# A nanobody against a phage head-tail joining protein

The target is a phage head-tail joining protein from Alphaproteobacteria. The site considered here combines a stretch of strand bearing leucines, a nearby arginine and a loop containing prolines. The binder is a 120-residue nanobody, and both chains are numbered sequentially, without an antibody numbering scheme.

Target sequence: MQPNLTRPLTLEAPTETADGAGGLAQGWTALGQLWAEMRPRAGSETSGQEAALSRARWTIITRAAPFGAPSRPAPGQRFRDGARLFDILTVAEADPQARYLTISAEEERIR

Starting binder: EVQLVESGGGLVKPGGSLRLSCAASGFTFSSFYMAWFRQAPGKEREFVSAIIKSGIPFYADSVKGRFTISRDNAKNSLYLQMNSLRAEDTAVYYCAASQILELDDDFLYWGQGTLVTVSS

In silico complex, binder last:
Amino acid sequence: MQPNLTRPLTLEAPTETADGAGGLAQGWTALGQLWAEMRPRAGSETSGQEAALSRARWTIITRAAPFGAPSRPAPGQRFRDGARLFDILTVAEADPQARYLTISAEEERIR
Amino acid sequence: EVQLVESGGGLVKPGGSLRLSCAASGFTFSSFYMAWFRQAPGKEREFVSAIIKSGIPFYADSVKGRFTISRDNAKNSLYLQMNSLRAEDTAVYYCAASQILELDDDFLYWGQGTLVTVSS
């Protein structure tokens, strides 16, 4: 089973900067663009209890870049697709040959 | 025409240091993310280090704390400072360039490599 990696997503890492009031503001640094496949997960649009569910869930598939590489997604990072943001929750190998990663993500509803 | 030319390889004793350079031409260097890979005899090529367009460095676990990647956009040059060298660091080191953040099969440009030998 080969994924269809046709969706360009931007991988972003969190950064913190001083906010001028003695605290830290969380910002984001774009690391670069990856090709991915996106699959909706249960709980994304299945419940109909939208007042309690503000964030859709996704499975995102990418190639398995080496550990340490900037193209290897990690929990705490996020994907961006235009105005849509997907917080990375977990990252695991998708196949026995470790050619692909399966990524659990939650979509932020910002706009 | 794009060229990546590595230099600075050589023979060094364990615990020693070397600095590799990669001179780039034929593309807008500052708009590319740059990486070092290495290949030991009989082994697969492996990721060593990368530096993205904004200058944030990334390292394989096996070299973190010992190697430092840097770039000089004014000189179109990529560097790898290698300290505390070990025998397992013996390999041909390759400079590579890409416009997108894919490190496996999709690096657009590769240098010819420079040999690093760490030996008593």

All structures and binding outcomes described here are computed, and none has been measured.

In the starting complex, target Pro70 is surrounded by the binder's Tyr33 from CDR1, Ala50, Ile52 and Phe58 from CDR2, and Leu101 from CDR3. Framework residue Phe47 lies against the same target loop, while the binder's Asp104 and Asp105 form salt bridges with target Arg63. Each variant is made from the best design so far, called the incumbent, and compared with it.

## CDR3 along the target strand

The first substitution, E102S, shortens a CDR3 glutamate that only grazes target Trp35 and Ser71. With E102S, the binder is predicted to bind more tightly, and the variant becomes the incumbent. Ser102 itself makes only faint contact with target Leu34, Arg63 and Ser71, but the binder's Asp104 and Phe107 now rest against that arginine. A smaller, neutral residue may help by letting its neighbours settle.

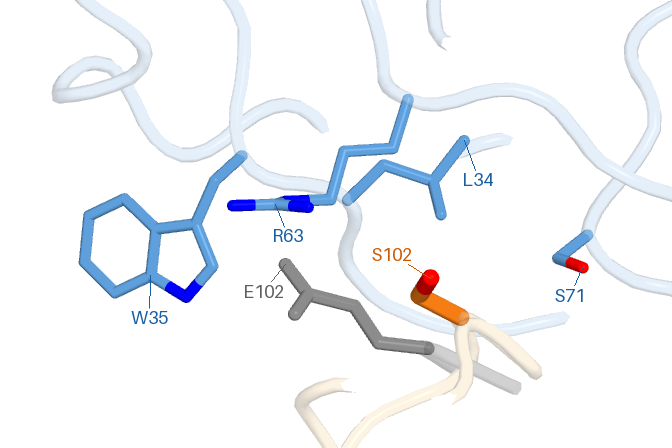
E102S near target Leu34, Trp35, Arg63 and Ser71, with the old side chain gray, the new one orange and target residues blue. Here and below, any dashes link polar atoms that lie close in one sampled model; only those that persist from model to model count as bonds in the text.

L101W enlarges the binder leucine that nestles among target Leu11, Leu31, Gly32, Leu34, Pro70 and Ser71. If the binder undergoes L101W, the complex is expected to form less readily, so leucine stays. Trp101 lies against target Gln33 instead, the binder shifts, and its Phe107 leaves target Arg63. The indole is probably too large for the hydrophobic niche that leucine occupies.

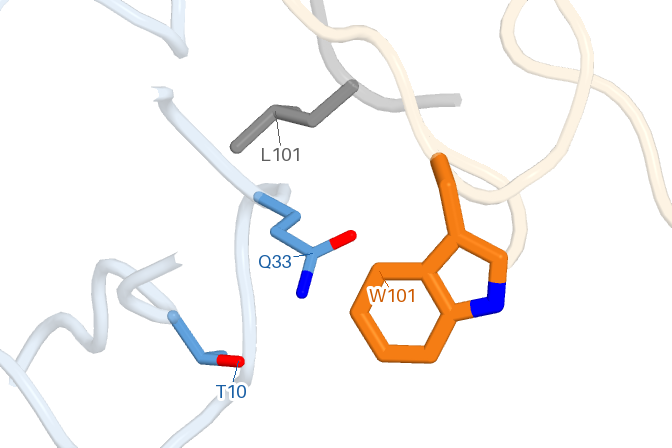
L101W near target Thr10 and Gln33, with the old binder laid onto the new pose.

S102Q puts a longer, neutral side chain where the binder's serine brushes target Leu34, Arg63 and Ser71. Our model suggests that S102Q enhances recognition, and it is carried forward. Gln102 lies against target Leu34 and hydrogen bonds to the backbone of target Trp35. Its amide plausibly combines the reach that serine lacks with a hydrogen bond donor that glutamate lacks.

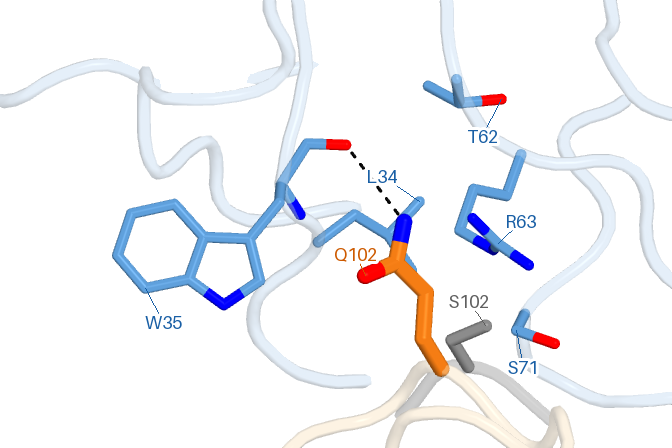
S102Q with target Leu34, Trp35, Arg63 and Ser71.

## CDR3 around target Arg63 and Trp35

L103Y/D104P changes the binder's Leu103, which touches target Pro70, and Asp104, which rests against target Arg63 in a salt bridge. Should the binder carry both, its predicted affinity falls, and the pair is set aside. Tyr103 only skims target Ser71, and Pro104 finds no lasting partner. Either loss could be responsible, and this variant cannot separate them.

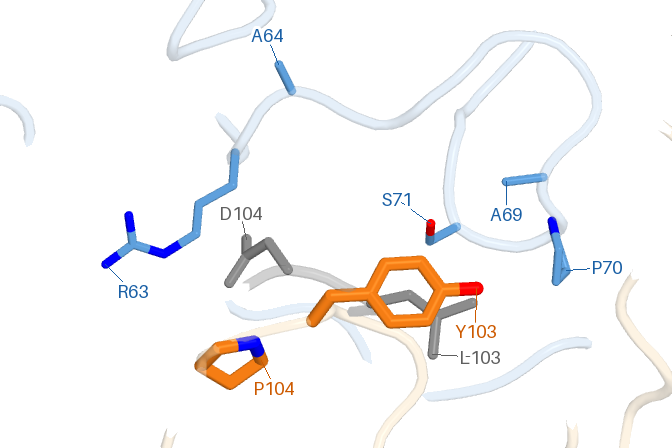
L103Y/D104P with target Arg63, Pro70 and Ser71.

L103Y alone replaces the leucine on target Pro70 while sparing the aspartate. Once it is made, the modelled interaction is undermined, and the incumbent stands. Tyr103 still meets the proline, but the binder's Tyr33 loses a hydrogen bond to the backbone of target Leu31, and its Leu101 parts from target Leu11. In this setting, the larger ring seems to fit at the expense of contacts elsewhere.

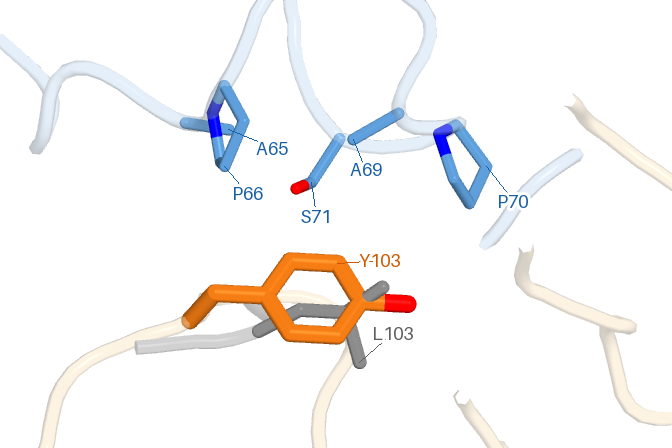
L103Y with target Pro66, Ala69, Pro70 and Ser71.

D104P alone removes the binder carboxylate paired with target Arg63. With D104P, the binder appears in the model to bind less tightly, so aspartate is retained. Pro104 has no stable contact, and although the binder's Gln102 reaches the arginine, its Leu101 and Leu103 lose target Leu11 and Pro70, respectively. Both the missing charge and proline's constraint on the backbone may contribute.

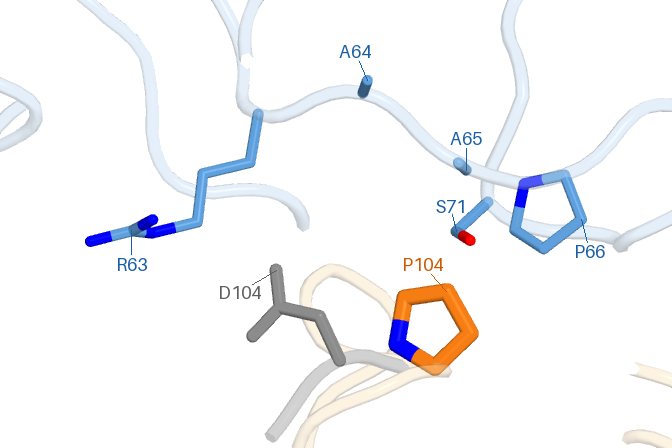
D104P with target Arg63, Ala64, Ala65 and Pro66.

Q102R/D106Y replaces the binder glutamine that engages target Leu34 and Trp35, together with Asp106, which in the incumbent also forms a salt bridge with target Arg63. If the binder undergoes both, the complex is predicted to form far less readily, and neither is kept. No reliable arrangement of the complex emerges, so contacts cannot explain the result. Adding a positive charge while removing a negative one near an arginine may be unfavourable.

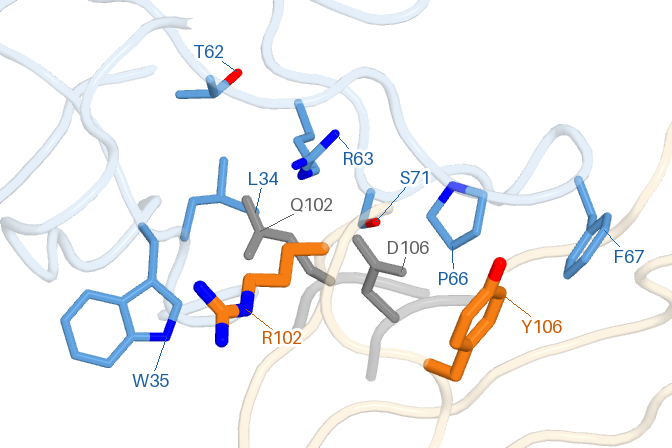
Q102R/D106Y with target Leu34, Trp35 and Arg63.

Q102Y exchanges the same glutamine, with its hydrogen bond to the backbone of target Trp35, for an aromatic ring. Our model suggests that this greatly hinders recognition, and glutamine stays. Tyr102 lies against target Gln33 and Trp35 without that bond. Despite some new contacts with the target loop, the binder's Leu101 loses target Leu11 and Leu34, and its Tyr33 loses the bond to target Leu31. The ring probably disturbs the fit along the strand.

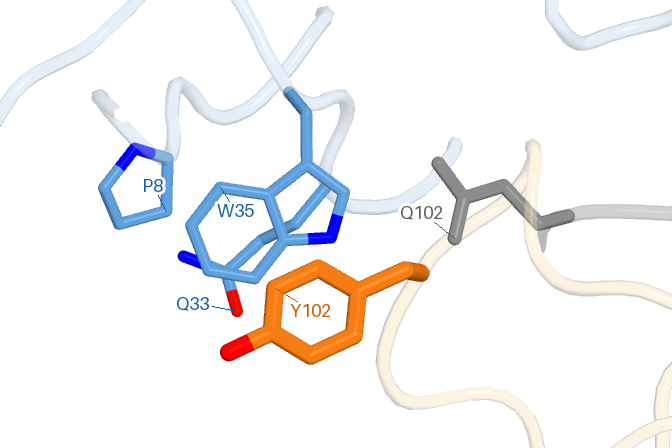
Q102Y near target Pro8, Gln33 and Trp35, with the old binder laid onto the new pose.

D106Y by itself removes the binder's Asp106 from its pairing with target Arg63. Should the binder carry D106Y, its computed affinity holds roughly steady, and the incumbent is unchanged. Tyr106 makes no persistent contact. This salt bridge seems dispensable, perhaps because the binder's Asp104 also pairs with the arginine. The earlier result for Q102R/D106Y therefore points to Q102R or to the combination.

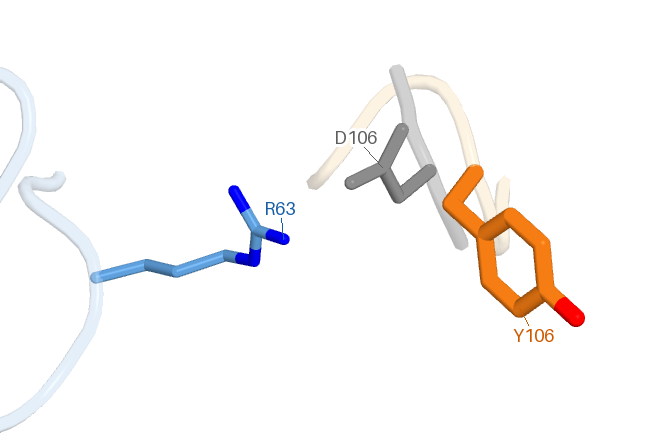
D106Y with target Arg63.

I100E/Q102I alters the binder's Ile100, in glancing contact with target Gln33 and Trp35, and Gln102, which engages target Leu34 and Trp35. Once both substitutions are made, the predicted interaction is weakened, and they are dropped. Glu100 only skirts the strand, while Ile102 touches target Trp35 with a side chain that cannot hydrogen bond. The binder's Ile56 gains target Thr29, but its Leu101 loses target Leu11. The missing amide is a plausible cause, though the added charge may also matter.

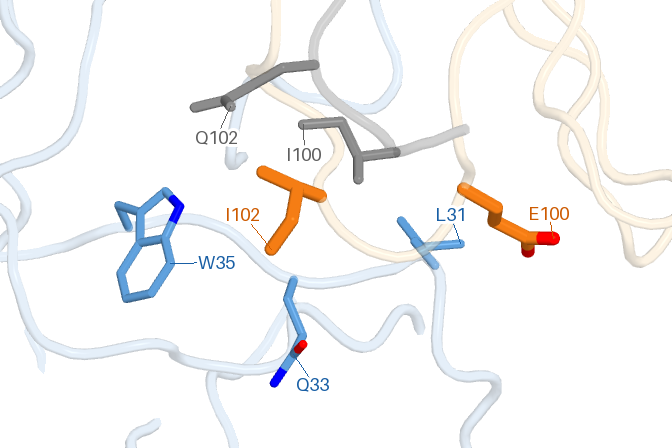
I100E/Q102I near target Leu31, Gln33 and Trp35, with the old binder laid onto the new pose.

L103Y/F107Y places tyrosines where the binder's Leu103 meets target Pro70 and its Phe107 meets target Trp35 and Arg63. With this pair, the binder is predicted to bind more tightly, and the variant becomes the incumbent. Tyr107 has no steady contact, but Tyr103 now lies against target Leu34 and Arg63 and hydrogen bonds to the backbone of target Trp35. The backbones of binder residues 102 and 103 also bond to target Ser71, while Leu101 and Gln102 of the binder give up some contact with the target's leucines.

Since L103Y alone is unfavourable, its effect evidently depends on position 107. Tyr107 may vacate space that Tyr103 then fills, although F107Y is never examined alone.

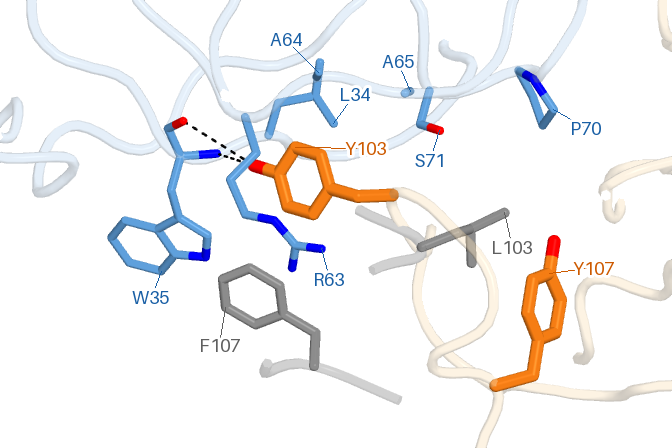
L103Y/F107Y with target Leu34, Trp35, Arg63 and Ser71.

## The CDRs around target Leu31, Pro70 and Ser71

In CDR1, Y33L replaces a tyrosine that rests on target Leu31 and hydrogen bonds to its backbone. If the binder undergoes Y33L, the complex is expected to form far less readily, so tyrosine stays. Leu33 scarcely reaches target Pro70. The binder's Leu101 gains strand contacts, but its Phe58, Gln102 and Tyr103 lose their links to target Ala69, Ser71 and Leu34, respectively. Tyrosine's length and hydroxyl probably help align the wider interface.

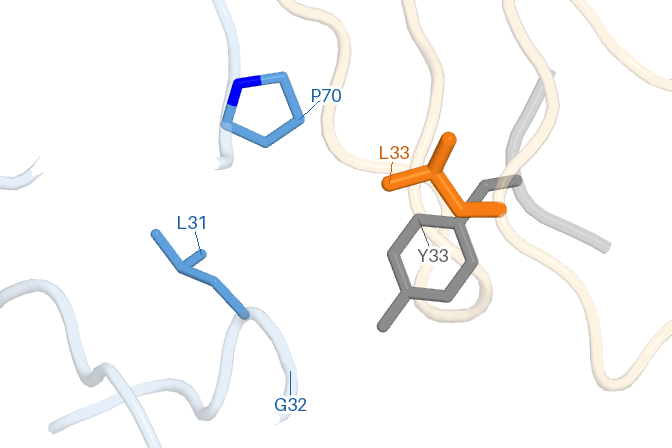
Y33L with target Leu31, Gly32 and Pro70.

L101V shortens the binder leucine now seated against target Gly32, Leu34, Pro70 and Ser71. Our model suggests that L101V severely hinders recognition, and it is not adopted. Val101 merely brushes target Gln33, and the binder also loses the bond from its Tyr103 to target Trp35 and the salt bridge from its Asp106. Taken with L101W, this suggests a niche that selects for size and shape, with valine too short and tryptophan too bulky.

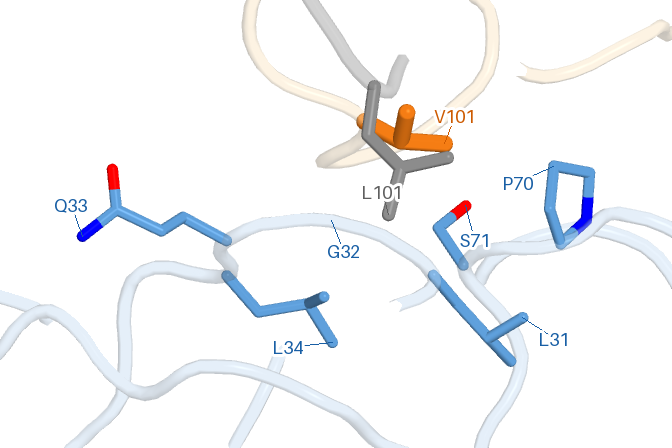
L101V with target Gly32, Gln33, Leu34, Pro70 and Ser71.

F58G/Q102N removes the CDR2 ring covering target Leu31, Ala69 and Pro70, and shortens the binder glutamine whose backbone bonds to target Ser71. Should the binder carry both, its predicted affinity falls sharply, and the incumbent remains. Gly58 and Asn102 make only marginal contact. The binder's Tyr59 gains a backbone bond to target Gly68, but its Tyr33 trades the bond to target Leu31 for one to Ser71, and its Leu101 loses target Leu34. Lost hydrophobic cover is a likely contributor, though neither substitution is isolated.

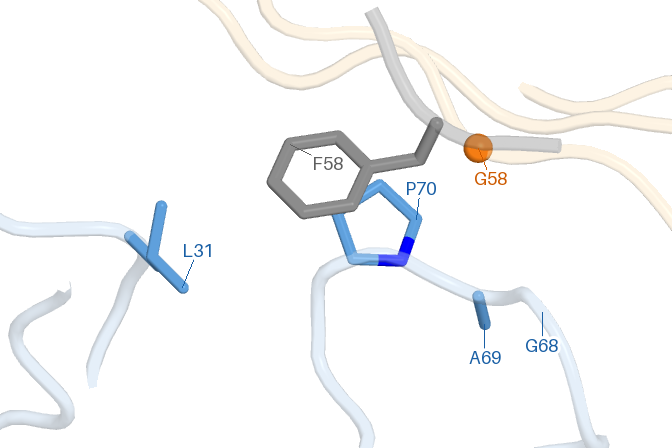
F58G with target Leu31, Gly68, Ala69 and Pro70.

I56H/F58L changes the binder's Ile56, which touches target Thr29, along with the same ring over target Leu31, Ala69 and Pro70. Once the pair is introduced, the modelled interaction is greatly undermined, and it is discarded. The binder cannot be placed with confidence, leaving no contacts to interpret. A more polar residue at 56 and a smaller one at 58 could each erode the nonpolar face of CDR2.

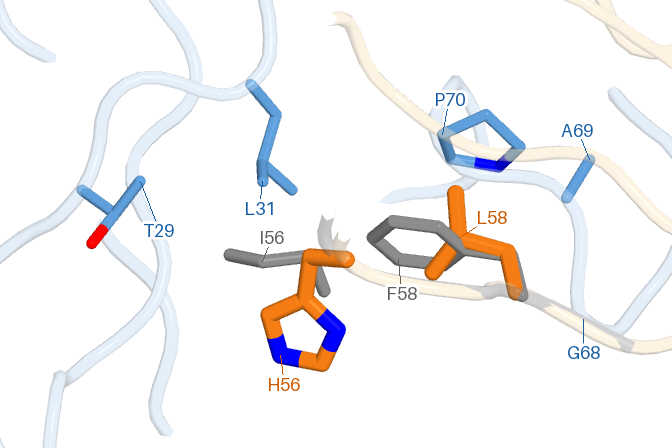
I56H/F58L near target Thr29, Leu31, Ala69 and Pro70, with the variant laid onto the earlier design's pose.

Y103W enlarges the binder tyrosine that lies against target Leu34 and Arg63 and bonds to target Trp35 and Ser71. With Y103W, the binder is predicted to bind much less tightly, so tyrosine is kept. Trp103 only grazes target Pro70 and Ser71. The binder's Gln102 returns to its bond with target Trp35, while its Phe47 and Ile56 lose contacts. The indole probably cannot reproduce the fit of the phenol ring and its hydroxyl.

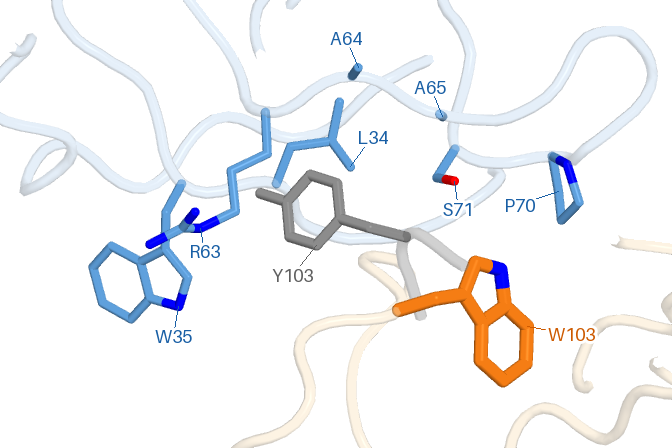
Y103W with target Leu34, Trp35, Arg63, Pro70 and Ser71.

F58G/Y103R takes the binder's Phe58 away from target Leu31, Ala69 and Pro70, and its Tyr103 away from target Leu34, Trp35, Arg63 and Ser71. If the binder undergoes both, the complex is expected to form far less readily, and the incumbent stands. The binder shifts, with Gly58 hardly touching the loop and Arg103 close to target Arg63. New contacts, including a salt bridge from the binder's Asp105, do not compensate. Charge repulsion and the loss of both rings plausibly share the blame.

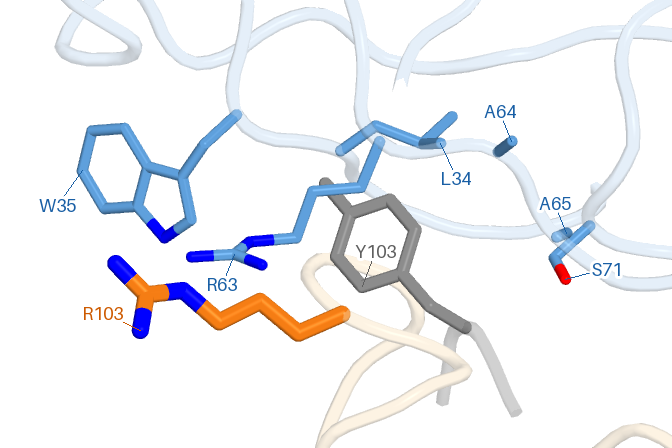
Y103R with target Leu34, Trp35, Arg63 and Ser71.

## The assembled interface

The best design overall carries E102Q/L103Y/F107Y, with position 102 reached by way of serine. It is predicted to bind far better than the starting nanobody, and its interface is modelled with confidence.

Final binder: EVQLVESGGGLVKPGGSLRLSCAASGFTFSSFYMAWFRQAPGKEREFVSAIIKSGIPFYADSVKGRFTISRDNAKNSLYLQMNSLRAEDTAVYYCAASQILQYDDDYLYWGQGTLVTVSS

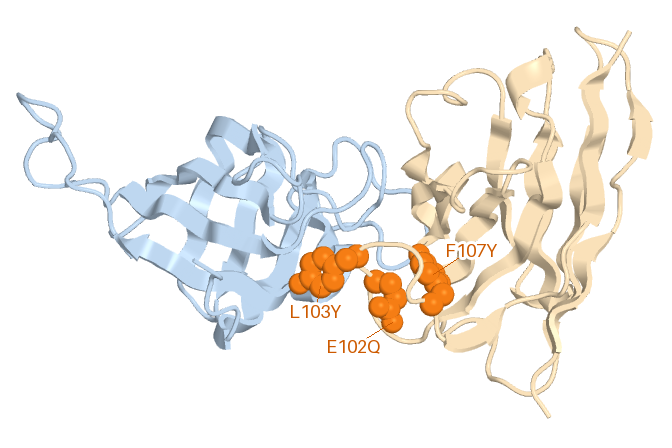
The whole final complex, with the target pale blue, the binder pale orange and side chains that differ from the start as orange spheres.

The predictions favour a binder that covers target Leu31, Leu34 and Pro70 with closely fitted side chains and hydrogen bonds to the backbone of the strand. On the binder, this means tyrosine at 33, leucine at 101, and tyrosine at 103 when accompanied by tyrosine at 107. Its Phe47, Ala50, Ile52, Ile56 and Phe58 complete the nonpolar face, although the first three are never varied and the last two change only in paired substitutions.

Glutamine is the favoured residue at binder position 102, and aspartate is preferred to proline at 104. Both preferences emerge before CDR3 rearranges: in the final complex, Gln102 bonds through its backbone and Asp104 rests on target Pro66. The binder's Asp106 pairs with target Arg63, though it is replaceable in the earlier setting.

The predictions argue against tryptophan or valine at binder position 101, tyrosine at 102, tryptophan at 103 and leucine at 33. With less certainty, they also discourage removing the ring at 58 or placing a positive charge near target Arg63. Throughout this site, they favour matched shape and well-placed hydrogen bonds over added bulk.